Student: The target is a gamma-glutamylcyclotransferase family protein from Methylophaga: MNNKYLFVYGTLMHNSEHPMHQVLQAHSEFVCHGRIRAQLYQIHDYPGAVLSNMADDEVHGEVYRLATPSVLAQLDDFEECSAAFPEPREYRRQTVEVTVSGGKSISAWAYIYNHPVDPNKRIVNGRFQLKSWQ

The starting binder is a nanobody, numbered sequentially along its chain: QVQLVESGGGLVQAGGSLRLSCVVSGSIPERYVMGWYRQAPGKQRELVAAILSTGTQFYVDSVKGRFTISKDNAKKTVYLQMNSLKPEDTADYFCNLVNRYTTEGAVWGQGTQVTVSS

The predicted pose of the binder on its target:
């Protein structure tokens, strides 16, 4: 499937100030905020989302429309899920259903966490927040 | 512990070239993103180019085709080759290093001035 949308919930979000968000911004257009049916976990200093069948599980994030679809290959390297990395890769890029305002859905790519998670590191509100360094 | 030192800036005529260097001292994380940013007087700092620890490169549209980011792991150095320079490229250029996984904690250099005369 040729999907032009990307859902991001961590480092690539606009409020992270990470240079890779600026890369995403240069190759895409912000569409809206949204949520996916998933659980969010703290993995060291970054988040990982694991898909869920539970209706109350939510991960909040942002939807972008890719203007330069080839950027996905470079983002795969950034997420360490390209062919250059050994299996099992830490993230898998897969299509997800993003719930947006008005009850509508957008089919988007997302980087879904693909290693075991620590249940004690769950981010229950499903929103990744920046850590300040001093 | 980690410090970044930029060099290679200067005055150059439009159409000319410069090569900026960013030398890293201290421990580099295994997984990183290094970037070049620039800031013109009265403007916000903007990303110009970035390179991952894997070597994957990213550029903003205004410099694509003119600037090349590269690295030399043995010298712990990241370069910005700037060709076909325009007066609009005049700015302070800053090197930045962040951990690939975190949303925080940039290390910044002091900057190097690039002035492109018409």

Tutor: The structures and binding effects are computed, not measured, and may be mistaken.

Student: Does binding survive the binder edits Y101M and T102R intact?

Tutor: Yes, it is predicted to stay about the same. In CDR3, Met101 keeps tyrosine's contact with target Tyr46 and adds Phe78, Tyr91 and a backbone hydrogen bond to Thr11. Arg102 gains a salt bridge to target Asp45 but loses Trp133. Gains and losses may cancel, and the starting design remains the current lead.

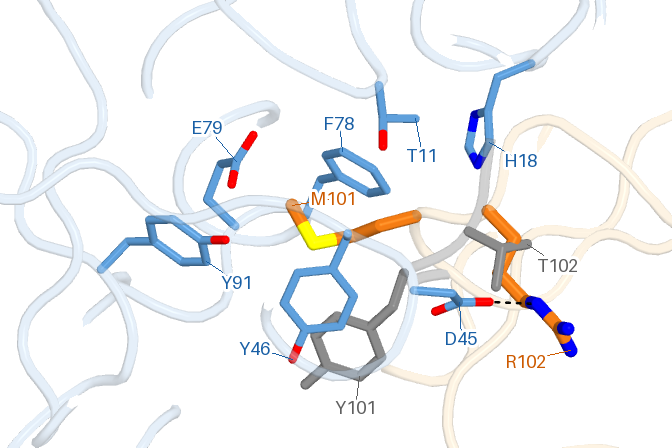
Y101M and T102R, with old side chains gray, new ones orange, and target residues including Asp45, Tyr46 and Phe78 blue. The close-ups each come from a single predicted structure, whose polar contacts are dashed; some don't hold up in repeat predictions, and the text doesn't count them.

Student: Where does the T56S, E104Y variant land relative to the current lead?

Tutor: On par in the predictions, so neither edit is kept. Ser56 retains a hydroxyl and the hydrogen bond to target Asp77, while its packing shifts from Gln74 to Asp77. Binder Tyr104 finds no steady partner, and Val33 loses target Phe78.

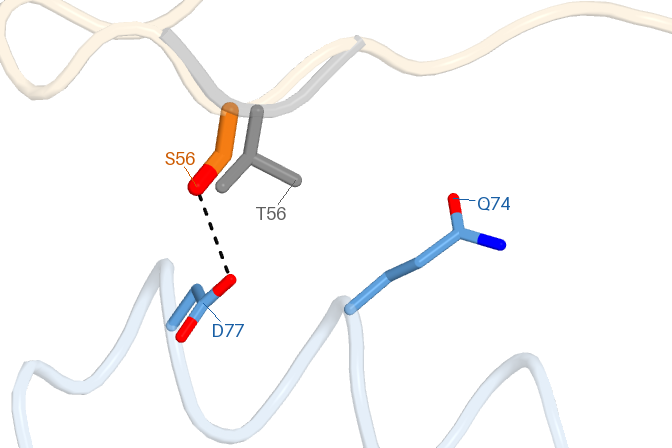
T56S beside target Gln74 and Asp77.

Student: Would L52M with N99S disrupt binding?

Tutor: Yes, predicted binding weakens. Leu52 rests against target Asp77 and Phe78, whereas Met52 holds only Phe78. Ser99 preserves the backbone hydrogen bond to target His18, but binder Val33 loses target Met20 and Phe78. Looser hydrophobic packing may be the cost.

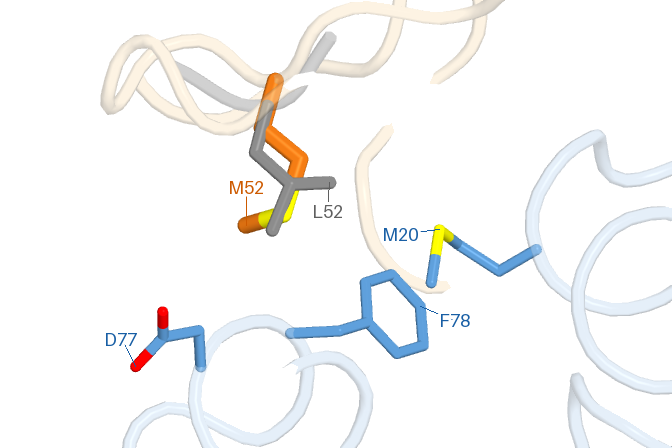
L52M near target Met20, Asp77 and Phe78.

Student: Does binding come through F58Y and T103G intact?

Tutor: No, it is expected to weaken. The binder's ring at 58 trades target Met20 for His27, and its neighbours Thr56 and Gln57 let go of target Gln74. The added hydroxyl may suit this greasy patch poorly, though Gly103, which like threonine only grazes the target, could also loosen CDR3.

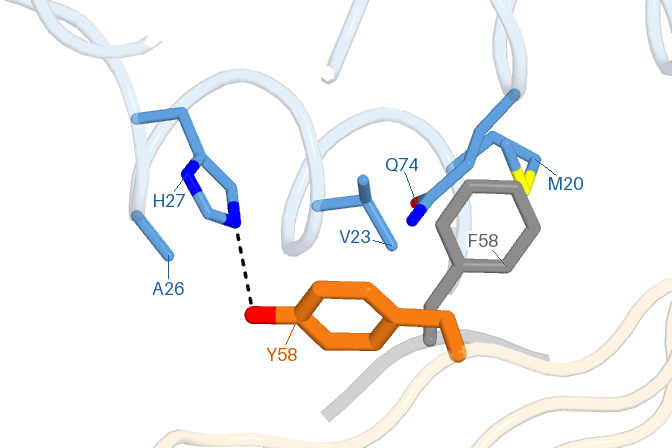
F58Y among target Met20, Val23, His27 and Gln74.

Student: Where does the E30S, G105N variant land?

Tutor: Level with the current lead, as modelled, so it is not adopted. Neither position touches the target steadily, before or after. Binder Arg31 and Val33 shed some packing without evident cost, so Val33's losses alone probably don't explain the L52M, N99S result.

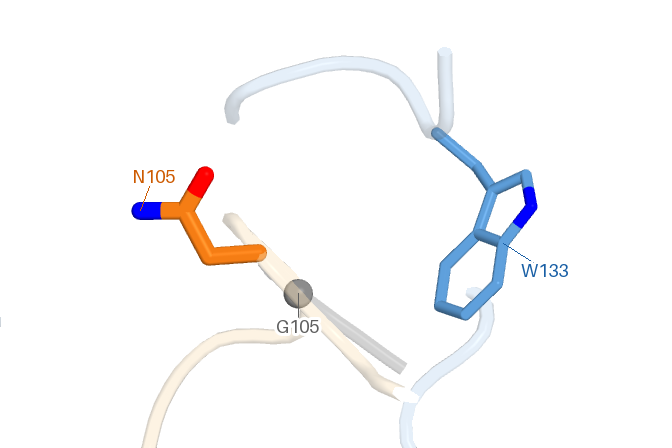
G105N with target Trp133.

Student: Would E104I alone disrupt binding?

Tutor: No, predicted binding looks undisturbed. Glu104 only brushes target Lys131 and Trp133, and Ile104 makes no lasting contact. The current lead stays.

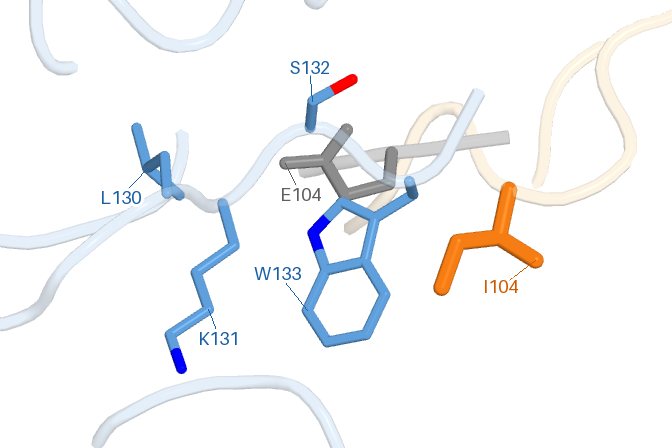
E104I with target Leu130 through Trp133.

Student: Does binding survive V98L and N99A?

Tutor: No, it is predicted to weaken sharply. Val98 sits against target His18 and Pro19, and Asn99 makes a backbone hydrogen bond to His18. The variant cannot be placed reliably on the target, so crowding by the larger leucine is only a guess.

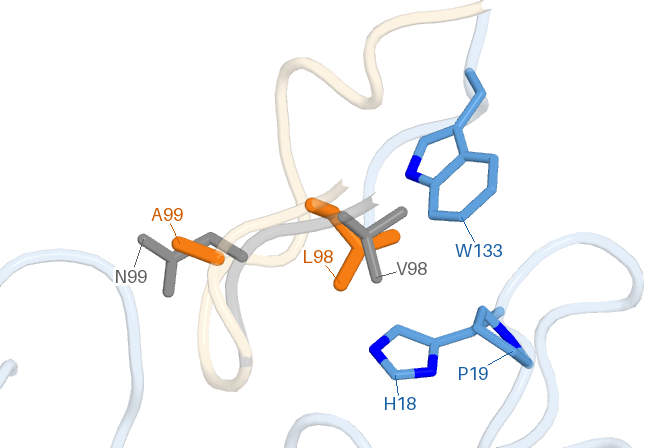
V98L and N99A with target His18, Pro19 and Trp133.

Student: How does the R31S, G105R variant compare with the current lead?

Tutor: It falls below it in the predictions. In CDR1, Arg31 forms a salt bridge with target Glu80, which the short, neutral serine hardly reaches. Arg105 picks up target Trp133, while binder Val33 and Val98 lose target His18. The missing charge pair is a plausible cause, though not isolated.

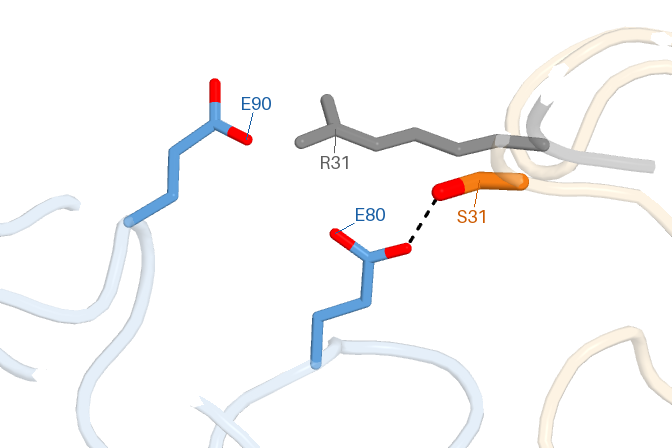
R31S near target Glu80 and Glu90.

Student: Would L52M with N96D disrupt binding?

Tutor: Yes, modelled binding suffers. Met52 keeps target Asp77 and Phe78 and adds Met20, while Asp96, like asparagine, just skims target Pro19. These contacts don't explain the decline. Both Met52 variants fare worse, hinting that branched leucine fits better, but each has a second edit.

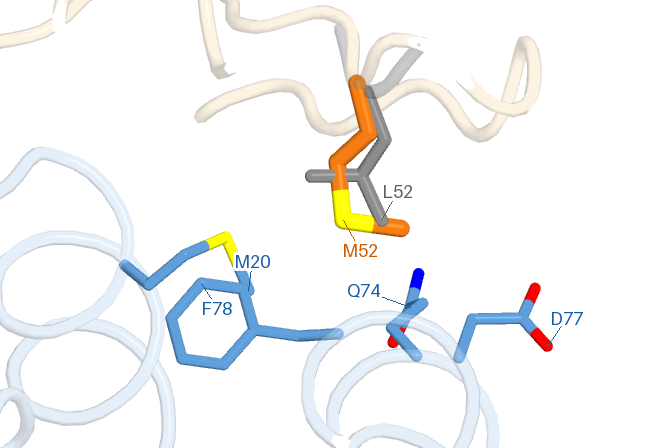
L52M with target Met20, Gln74, Asp77 and Phe78.

Student: Does binding survive Y101K and E104I intact?

Tutor: Yes, and it is predicted to improve greatly, making this the current lead. Where Tyr101 touches only target Tyr46, Lys101 also lies against Thr11, Phe78 and Tyr91, with a backbone hydrogen bond to Thr11 and a salt bridge to Glu79. Ile104 now meets target Asp45 and Trp133, although binder Asn99 loses its hydrogen bond and Arg100 some packing. E104I alone changes little, and Met101 makes similar contacts without a net gain, so lysine's charge is the likeliest reason.

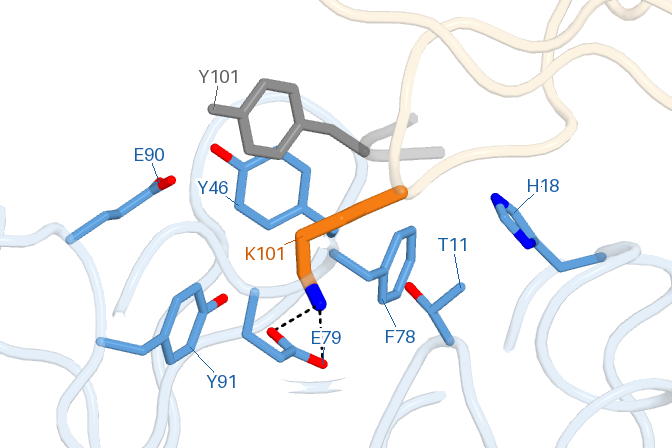
Y101K among target Thr11, Tyr46, Phe78, Glu79 and Tyr91.

Student: Where does the V33I, K101Y variant land?

Tutor: Far below the current lead, by prediction. Ile33 touches the same target residues as valine. Tyr101 keeps target Tyr46 and the bond to Thr11 but gives up Phe78, Tyr91 and the Glu79 salt bridge. Binder Arg100 also loses its bridge to target Glu90. This again suggests that the lysine matters.

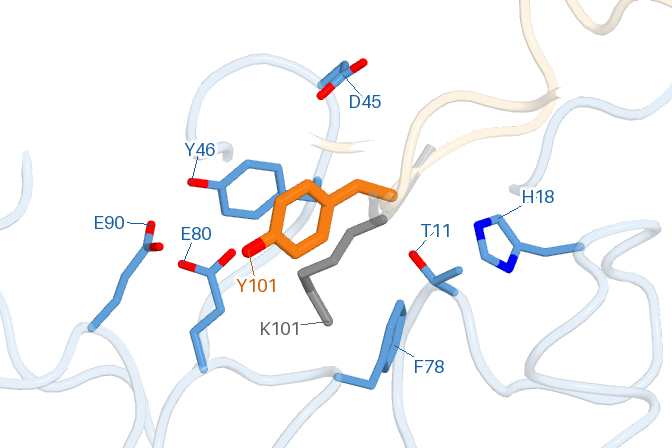
K101Y near target Thr11, Tyr46 and Phe78.

Student: Would T54I disrupt binding?

Tutor: No, it enhances predicted binding and joins the current lead. In CDR2, Thr54 has only glancing contact with target Asp77 and Phe85. Ile54 settles against both, and binder Thr56 gains packing on target Asp77. The larger nonpolar side chain probably covers the phenylalanine ring better.

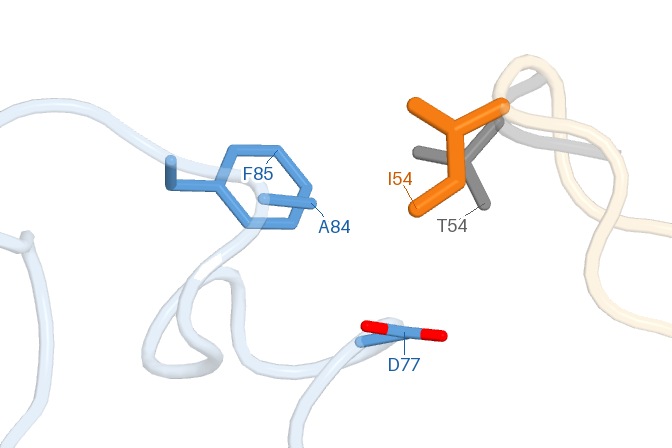
T54I beside target Asp77, Ala84 and Phe85.

Student: Does binding hold up under R100N and I104V?

Tutor: No, computed binding weakens. Arg100 forms salt bridges with target Glu80 and Glu90. Neutral Asn100 hydrogen-bonds to target Glu80 and the Phe78 backbone but cannot replace those bridges, and binder Lys101 switches from target Glu79 to Glu90. Val104 keeps target Asp45 and adds Lys131, so the lost charge seems the likelier cause.

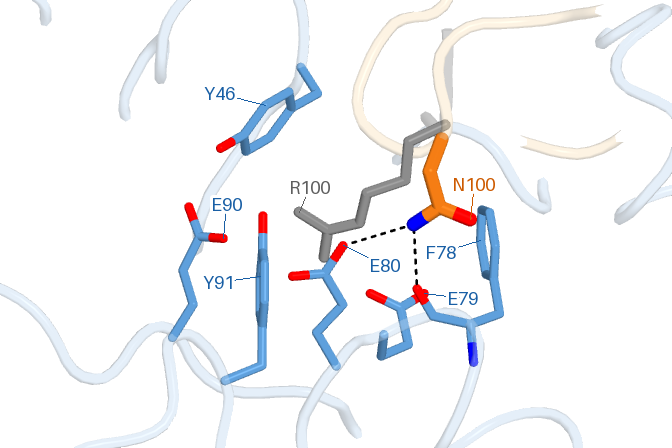
R100N with target Phe78, Glu79, Glu80 and Glu90.

Student: Where do K101T and T103Q put the design?

Tutor: Far below the current lead in the predictions. Thr101 touches target His44 instead of Thr11, Tyr46, Phe78, Glu79 and Tyr91. Binder position 103 moves from target His18 to Thr11 and Asp45. Threonine presumably lacks lysine's reach and charge, and even a new salt bridge from binder Arg100 to target Glu79 does not rescue the variant.

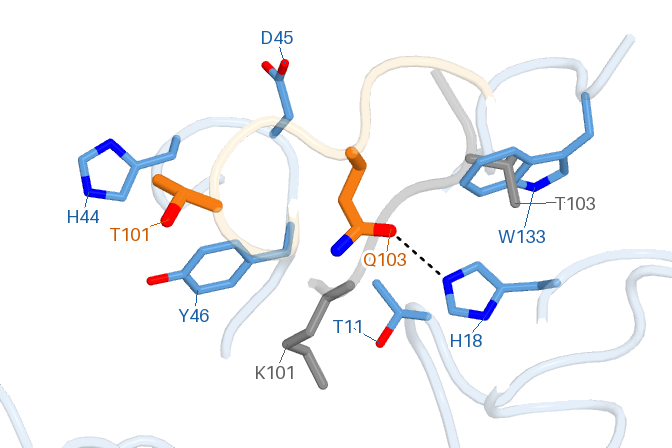
K101T and T103Q, with the old binder laid onto the new pose, near target Thr11, His44 and Asp45.

Student: Would M34V with N99P disrupt binding?

Tutor: No, predicted binding improves, and both edits enter the current lead. Binder position 34 has no steady target contact either way. Pro99 restores the backbone hydrogen bond to target His18, while binder Val33 and Arg100 regain packing on target His18 and Phe78, respectively. Proline may stiffen CDR3 in a useful shape, but either edit could be responsible.

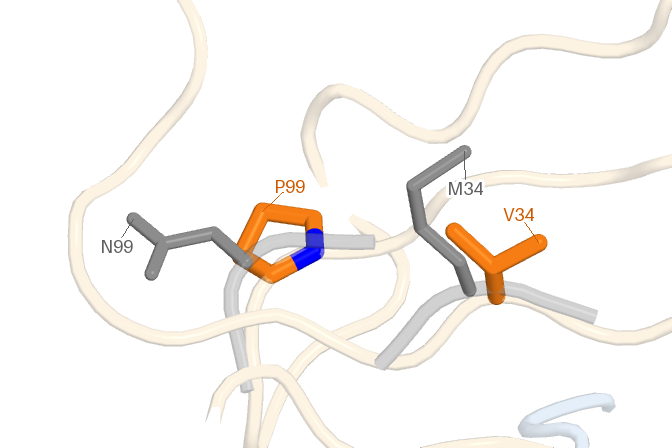
N99P and M34V, with no target residue close enough to be drawn.

Student: Which design is best overall?

Tutor: The one carrying M34V, T54I, N99P, Y101K and E104I, which has a confidently modelled interface and is predicted to bind far better than the start: QVQLVESGGGLVQAGGSLRLSCVVSGSIPERYVVGWYRQAPGKQRELVAAILSIGTQFYVDSVKGRFTISKDNAKKTVYLQMNSLKPEDTADYFCNLVPRKTTIGAVWGQGTQVTVSS

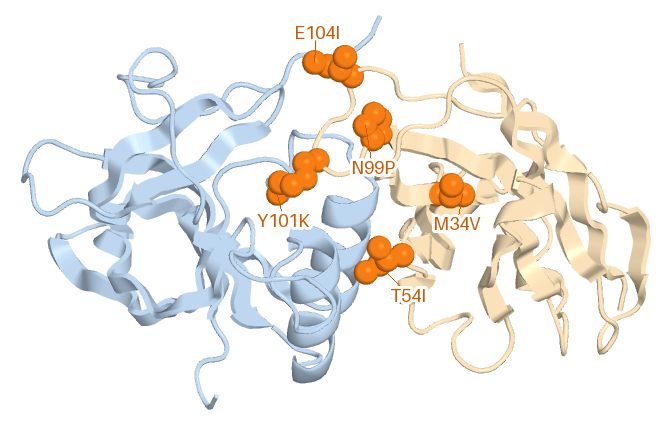
The final complex, with the target pale blue, the binder pale orange and side chains that differ from the start as orange spheres.

Student: What does this target want from a binder?

Tutor: The predictions chiefly favor long, positive side chains facing target Glu79, Glu80 and Glu90. Binder Arg31, Arg100 and Lys101 supply them, and the lysine's carbon chain also lies against the target's aromatic rings.

They also favor nonpolar packing: binder Val33 and Val98 on target His18 and Pro19, Leu52 on target Phe78, Ile54 on target Phe85, and Phe58 on target Met20 and Val23. In the binder, a small hydroxyl side chain suits 56, Val34 and Pro99 help as a pair, and 104 seems tolerant.

Avoid short, neutral residues at binder positions 31, 100 and 101, and tyrosine in place of Lys101. Be wary of Met52, Tyr58 and Leu98 too, although the evidence for all these warnings comes from paired edits.